# Mutating an antibody Fv against galactoside O-acetyltransferase

One loop aspartate stands out on galactoside O-acetyltransferase from Streptococcus. Both chains of the starting antibody Fv reach it, one at its backbone and the other at its charged side chain.

The target sequence, possibly a single domain of the protein: MFNELGENVYIEPPLNANWGGHFYKIGNNVYINYNSTMVDDTRITIGSHTMIGPNVTLIAGTHPLETQLRKEGYQYNLPVSIGENSWLGANVTVLPGVTIGNNVVVGANSLVTKDIPDNTLVMGSPAKIVTKLD

The starting design: VH: EVQLVQSGAEVKKPGASVKVSCKASGYTSTNATIHWVRQAPGQGLEWIGGIYLHSGDSFYRRKFQGRVTMTADTSTSTVYMELSSLRSEDTAVYYCARNMMTDEDSDYWGQGTLVTVSS VL: DVQVTQSPSSLSASVGDRVTITCRSSESFYIYGAPIYLSWYLHKPGKAPQLLIYEDDERASGVPDRFSGSGSGTDFTLTISSLQPEDFATYYCQQDLLKRWTFGQGTKVEIK

Co-folded model of the target and the binder:
């Protein structure tokens, strides 16, 4: 099912994935809570010691804004990457192509639209920096 | 503190290739996306493409597709941009840049690398 | 890709003048309910571009309050309320759509 899987990974069912987690790369000591959803049309990476809250959605696929290309069925696949020792709160949505750094906390119900630097607390829809973490 | 440090200036002949490096220091996350931008004399800023440092996945502006290759070495936090089949209009200053949610400490651009293409 | 049209292409001004630069994006589209934000950069020859404004109207750290951004959707404005000697430079607007960057053509602010 998973492409690469570390040690001590715990995933609360159900896990909802387009490709059954085929494009997942998960580090060590990762916890994924209930009802995680993966639009895993390309690689989704979760670093070691990261905790994923319930009902989190990671989206690695999208479609063109250009009307004719979308009508022709084109799709963009943009990887999603979450660093080490990070924590995504409940009901977080991560958009295609986003990289989340190490030691990041994403508050519940946040929409992550941009890359998040290391050592940062973000929240909101769209997510914004609240403070730095040590 | 985070810095992007680029390799030195290059002089090349038409038809050759150039490979510019960009090393992140003071910031070691493998979860960065590095973009490349150039400015030719008398021209504006032009985006070339980008690369995911953690995976080496790259994406290019259509204009450069087939002539540009970006690679990453996560162990040294370094990315490379190689531009082939050089022409005189590729003479420019090439910048690497990282655009993330701004924490207001810095906007992360390299110092620039002048590439001169002349016969 | 998003296209961004910036105007004017150049202007002449004196120290103390109010300067206004505009940027129009070809797209006002929201991705999954999130707006596409616009940034403003200052660029001087021999130096790296410097972020002035992010997310349409937020000043980057260390940027003087004479710089302000406004607008939303497709129409955006950078205002310099009282031009200083160090502000003579070229200014660019920029948008990031799904990791693809688009710069405006630039506005060169020259001393009168």
């Amino acid at each position: 099912m998973f492409n690469e899987l570390g040690e001590n990974v715990y995933i609360e069912p159900p896990l909802n994935a387009n490709w059954g987690g085929h494009f997942y790369k998960i580090g060590n000591n990762v916890y994924i809570n209930y009802n995680s959803t993966m639009v895993d049309d390309t690689r989704i990476t979760i670093g070691s010691h990261t905790m994923i809250g319930p009902n989190v959605t990671l989206i690695a696929g999208t479609h063109p804004l250009e009307t004719q290309l979308r009508k022709e069925g084109y799709q963009y696949n943009l990887p999603v990457s979450i660093g080490e020792n990070s924590w995504l709160g409940a009901n977080v949505t991560v958009l295609p192509g986003v990289t989340i750094g190490n030691n990041v906390v994403v508050g519940a119900n946040s929409l992550v639209t941009k890359d998040i630097p290391d050592n940062t607390l973000v929240m909101g829809s769209p997510a914004k920096i609240v403070t730095k973490l040590d | 503190e985070v810095q992007l440090v680029q390799s030195g200036a290059e002089v090349k002949k038409p038809g050759a290739s150039v490979k510019v490096s960009c090393k992140a220091s003071g910031y070691t996350s493998t979860n960065a996306t590095i973009h490349w931008v150039r400015q030719a004399p008398g021209q504006g800023l032009e985006w070339i493409g980008g690369i995911y440092l953690h995976s080496g996945d790259s994406f290019y502006r259509r204009k450069f597709q087939g002539r540009v290759t970006m690679t990453a070495d996560t162990s040294t936090s370094t990315v490379y941009m190689e531009l082939s089949s050089l022409r005189s209009e590729d003479t420019a200053v090439y910048y690497c840049a990282r655009n993330m949610m701004t924490d207001e400490d810095s906007d992360y651009w390299g110092q620039g690398t002048l590439v001169t293409v002349s016969s | 890709d998003v296209q961004v049209t910036q105007s004017p292409s150049s202007l002449s001004a004196s120290v103390g003048d109010r300067v206004t630069i505009t940027c129009r994006s070809s797209e006002s589209f929201y991705i999954y309910g999130a707006p596409i934000y616009l940034s403003w950069y200052l660029h001087k020859p021999g130096k790296a571009p410097q972020l002035l404004i992010y997310e349409d109207d937020e000043r980057a750290s260390g940027v003087p309050d004479r710089f302000s951004g406004s607008g939303s959707g497709t129409d955006f404005t950078l205002t310099i309320s009282s031009l200083q000697p160090e502000d003579f430079a070229t200014y660019y607007c920029q948008q990031d759509l799904l990791k693809r960057w688009t710069f405006g053509q630039g506005t060169k602010v020259e001393i009168k």

Every structure here is modelled, and every verdict on binding is a prediction drawn from that model rather than a measurement.

Binder residues carry HC (heavy chain) or LC (light chain), and unprefixed residues belong to the target. Numbering runs sequentially along each chain, without an antibody scheme. Each round mutates the running best, initially the starting design, and is compared with it.

## Round 1: LC Y30→N

The predicted effect of LC Y30→N, in CDR-L1, is neutral. The tyrosine has no lasting contact, and the asparagine only grazes target L95, so this position probably contributes little. The mutation is dropped.

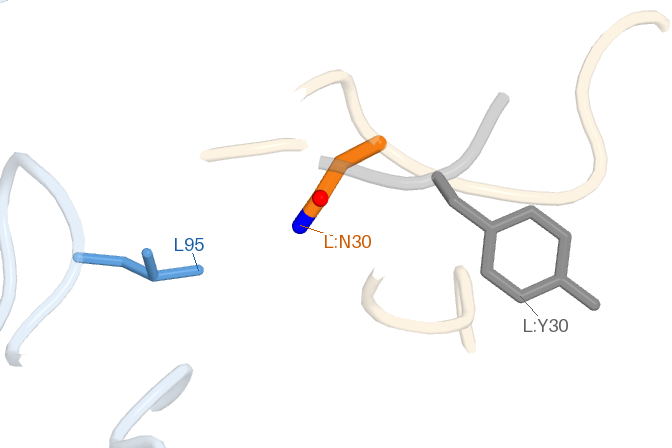
LC Y30→N near target L95, with the old side chain gray, the new one orange and target residues blue. Each close-up shows one of several predicted models, with close polar atoms joined by dashes; a bond that most other predictions lack is treated as absent in the text.

## Round 2: HC D103→E

HC D103→E, in CDR-H3, is predicted to leave binding about the same. Aspartate brushes target I129, while glutamate, one methylene longer, also brushes K132. The extra reach yields no salt bridge, and aspartate stays.

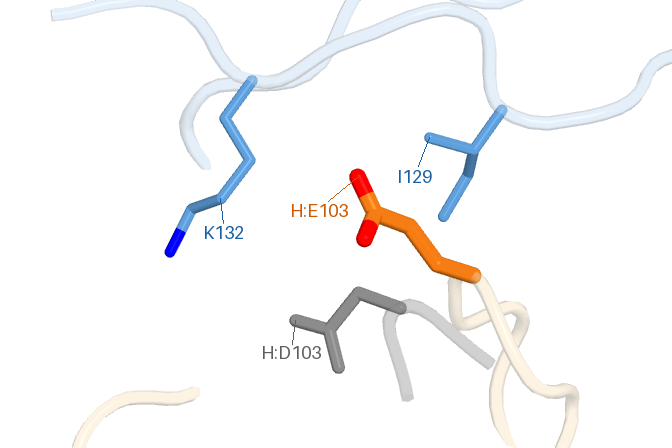
HC D103→E beside target I129 and K132.

## Round 3: HC Y52→I and HC M100→H

Together, HC Y52→I in CDR-H2 and HC M100→H in CDR-H3 have a neutral predicted effect. The tyrosine lies against target P79, G97 and T99 and hydrogen bonds to the G97 backbone, whereas isoleucine keeps only T99. Histidine trades methionine's packing along D115, I116 and P117 for a hydrogen bond to K114.

The binder shifts and HC N31 finds new hydrogen bonds, which may offset the losses. Neither mutation is kept.

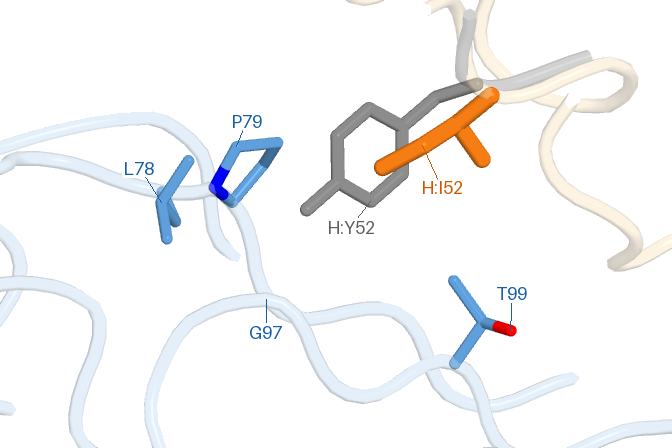
HC Y52→I with target L78, P79, G97 and T99.

## Round 4: HC N31→S and HC Y52→Q

Pairing HC N31→S in CDR-H1 with HC Y52→Q leaves predicted binding essentially unchanged. Serine gives up asparagine's hydrogen bonds and simply rests on target T99. Glutamine still touches P79 and hydrogen bonds to T99 and the backbones of P79 and G97, suggesting that a polar side chain can stand in for the ring. The starting design remains the running best.

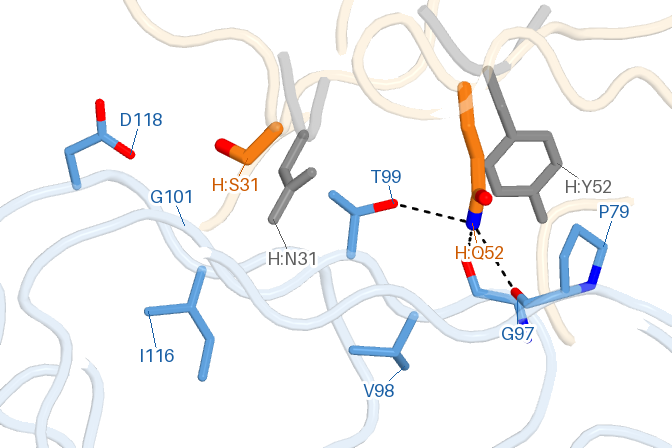
HC N31→S and HC Y52→Q among target residues including P79, G97 and T99.

## Round 5: LC P35→V

For LC P35→V in CDR-L1, the predicted effect is neutral. Proline sits against target P126 and valine loses that contact, which therefore seems dispensable. Valine is not adopted.

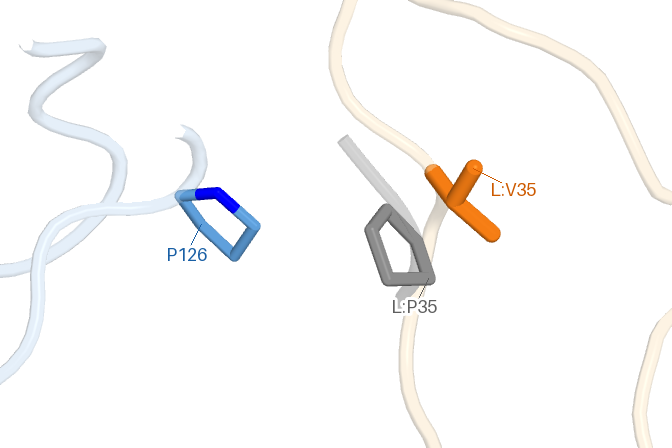
LC P35→V near target P126.

## Round 6: LC Y32→D and LC L98→I

LC Y32→D in CDR-L1 and LC L98→I in CDR-L3 are predicted to make little difference together. Aspartate loses the ring's packing against target I59, L95 and P96, retaining only a faint touch on I59. Isoleucine settles against T62, L78 and P96, which leucine only skims. A hydrophobic loss and gain may cancel, and neither mutation goes forward.

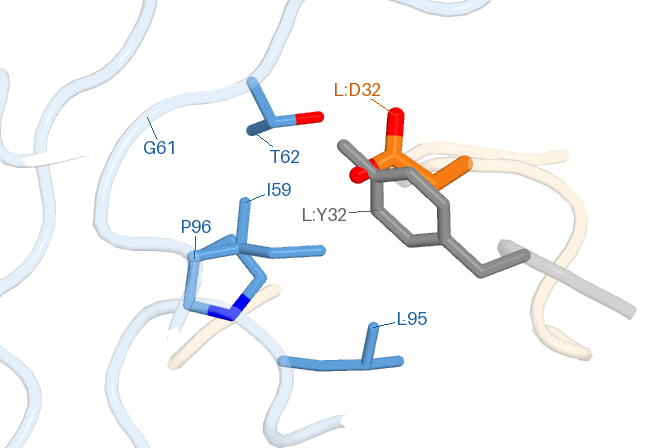
LC Y32→D with target residues including I59, L95 and P96.

## Round 7: LC Y32→R and LC K99→F

Combining LC Y32→R with LC K99→F in CDR-L3 is predicted to impair binding severely. The mutant cannot be placed reliably on the target, so only the old contacts offer clues.

The lysine forms a salt bridge with target D115 and a hydrogen bond to the G97 backbone, and a phenylalanine side chain can do neither. Arginine would bring charge to the hydrophobic patch around L95. Either could be responsible, and both are discarded.

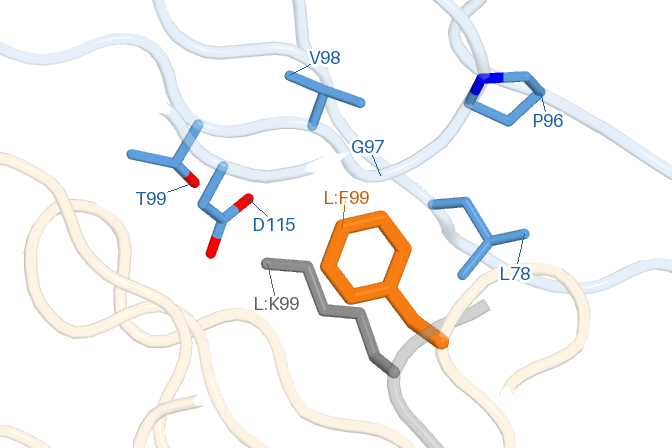
LC K99→F with target residues including P96, G97 and D115.

## Round 8: HC L53→I and HC T102→L

HC L53→I in CDR-H2 and HC T102→L in CDR-H3 are together predicted to improve binding greatly. Neither residue at HC 53 holds a target contact. At HC 102, threonine scarcely reaches target I129, but leucine nestles among K114, I116, K128 and I129 and forms a backbone-to-backbone hydrogen bond with D115. Isoleucines and the aliphatic stems of lysines make suitable surroundings for leucine.

The binder shifts, with HC M101 handing over that backbone bond and HC F59 meeting target L78. Leucine is the likelier source of the gain, although neither mutation is tested alone. Both enter the running best.

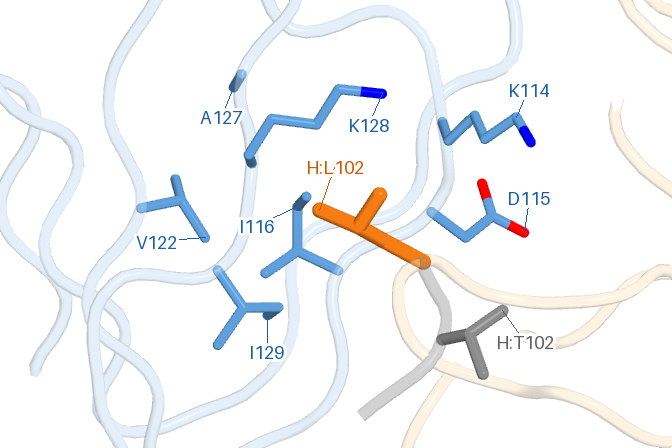
HC T102→L among target residues including K114, D115, I116, K128 and I129.

## Round 9: HC L102→F

The predicted effect of HC L102→F is strongly negative. Phenylalanine preserves the backbone bond to target D115 and most of the packing, but contacts A127 in place of I116. The broad, rigid ring perhaps cannot sit where leucine does. Leucine stays.

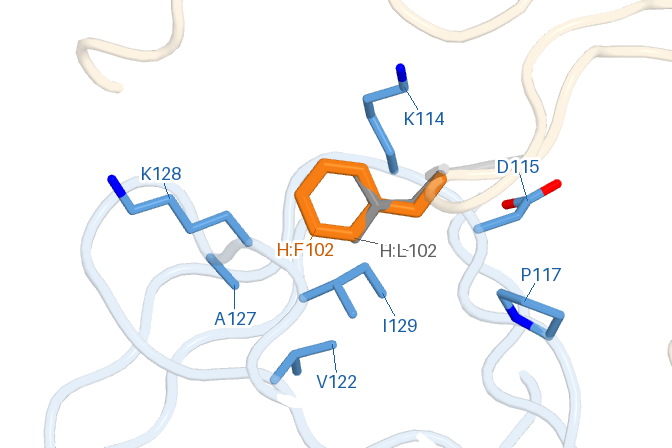
HC L102→F with target residues including K114, D115, A127 and I129.

## Round 10: HC L102→V and LC Y37→D

With HC L102→V and the CDR-L1 mutation LC Y37→D, predicted binding holds about level. Valine loses target K114 but retains I116, K128, I129 and the D115 backbone bond. The new aspartate replaces tyrosine's packing against K114 with a salt bridge, and HC D103 gains another with K128.

A smaller aliphatic residue appears tolerable, though these charge pairs could mask a cost. Neither mutation is retained.

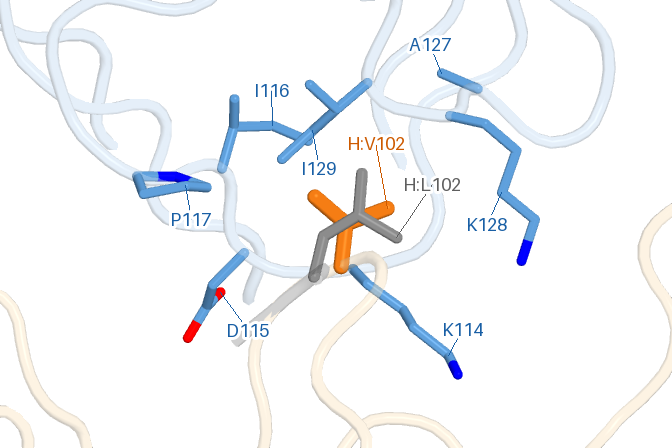
HC L102→V with target residues including D115, I116, K128 and I129.

## Round 11: LC R100→F

LC R100→F, in CDR-L3, has a neutral predicted effect. Both side chains lean on target Y76, and phenylalanine also reaches L78. The added hydrophobic contact brings no evident benefit, so arginine remains.

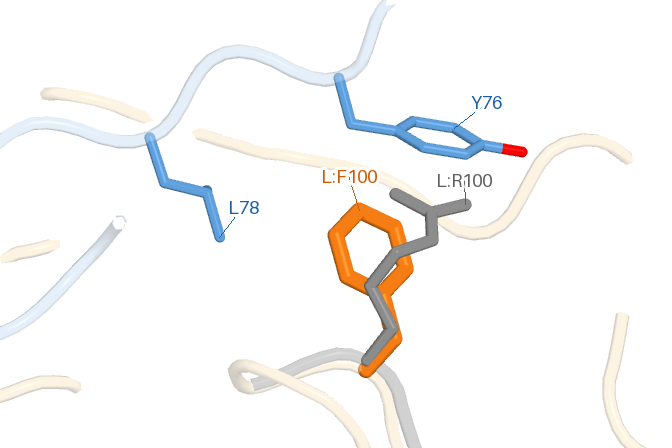
LC R100→F beside target Y76 and L78.

## Round 12: HC M101→H and LC Y32→S

Introducing HC M101→H in CDR-H3 alongside LC Y32→S is predicted to impair binding sharply. Histidine keeps methionine's contact with target D115 but loses P117, while serine gives up tyrosine's contacts with I59 and L95.

Losing nonpolar packing in two places is a plausible cause. Round 6 removes the same tyrosine without a net penalty, but with possible compensation, so the blame cannot be divided. Both mutations are dropped.

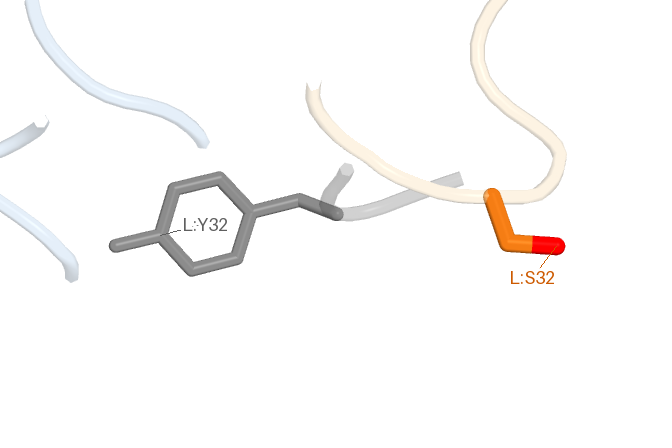
LC Y32→S, with the old binder laid onto the new pose and no target residue near enough to draw.

## Round 13: HC M100→R

HC M100→R is predicted to improve binding. In the current pose, neither methionine nor arginine keeps a contact with the target. Elsewhere, HC D103 gains a hydrogen bond to the target I129 backbone and LC E55 loses its salt bridge with K114. These contacts do not clearly explain the gain. Arginine joins the running best.

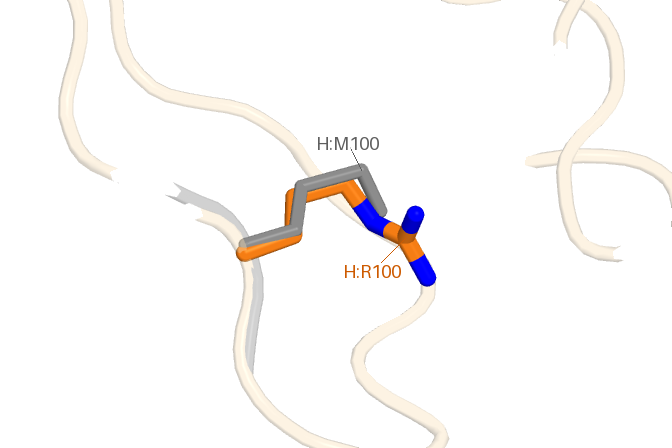
HC M100→R, with no target residue close enough to show.

## Round 14: HC S29→Q and HC R100→D

For HC S29→Q in CDR-H1 with HC R100→D, the predicted effect is negative. Serine only brushes target N102 and D118, whereas glutamine hydrogen bonds to the D118 backbone. Aspartate, unlike arginine, grazes K114 and D115.

Losing the arginine, or placing a negative charge near D115, may outweigh the new bond, but the two mutations are not separated. Neither is kept.

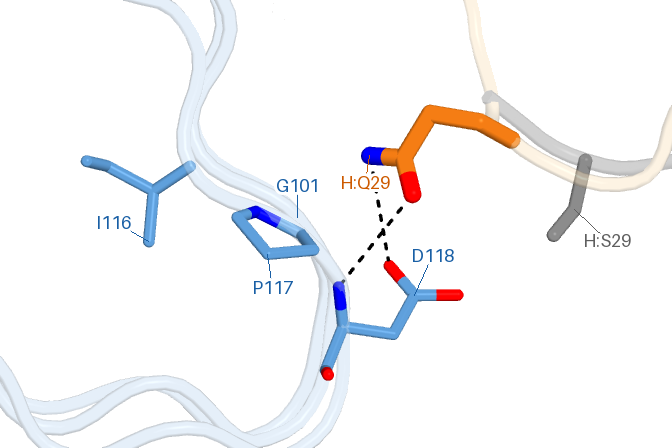
HC S29→Q near target G101, I116, P117 and D118, with the old binder laid onto the new pose.

## The final design: HC L53→I, HC M100→R and HC T102→L

The overall best comes from round 13 and is predicted to bind far better than the start, with a confidently modelled interface.

Its sequence: VH: EVQLVQSGAEVKKPGASVKVSCKASGYTSTNATIHWVRQAPGQGLEWIGGIYIHSGDSFYRRKFQGRVTMTADTSTSTVYMELSSLRSEDTAVYYCARNRMLDEDSDYWGQGTLVTVSS VL: DVQVTQSPSSLSASVGDRVTITCRSSESFYIYGAPIYLSWYLHKPGKAPQLLIYEDDERASGVPDRFSGSGSGTDFTLTISSLQPEDFATYYCQQDLLKRWTFGQGTKVEIK

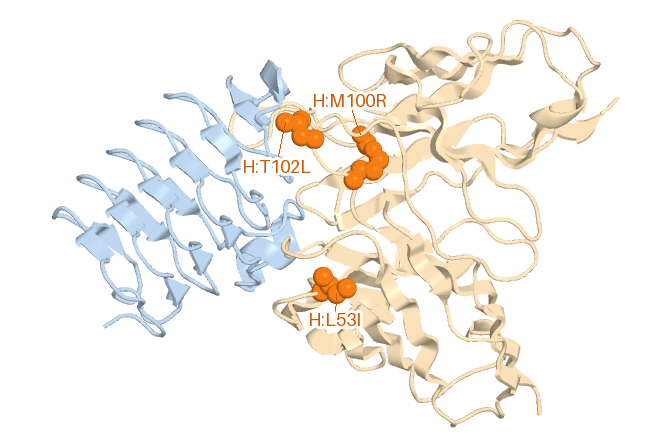
The whole final complex, with the target pale blue, the binder pale orange and side chains that differ from the start as orange spheres.

## What this target wants

The predictions favor a medium-sized aliphatic side chain at HC 102, with leucine fitting among target K114, I116, K128 and I129 while its backbone pairs with D115. They also favor arginine at HC 100, apparently for indirect reasons. HC I53 accompanies the leucine, and its own contribution is unknown.

Around this centre, the favored design keeps a positive charge at LC 99 for target D115, methionine at HC 101 against P117, and tyrosine at LC 32 against L95, though the evidence for these comes only from paired mutations. HC 52, LC 30, LC 35 and LC 100 appear more permissive.

The predictions argue most directly against phenylalanine at HC 102. They also disfavor three pairs: LC R32 with LC F99, HC H101 with LC S32, and HC Q29 with HC D100.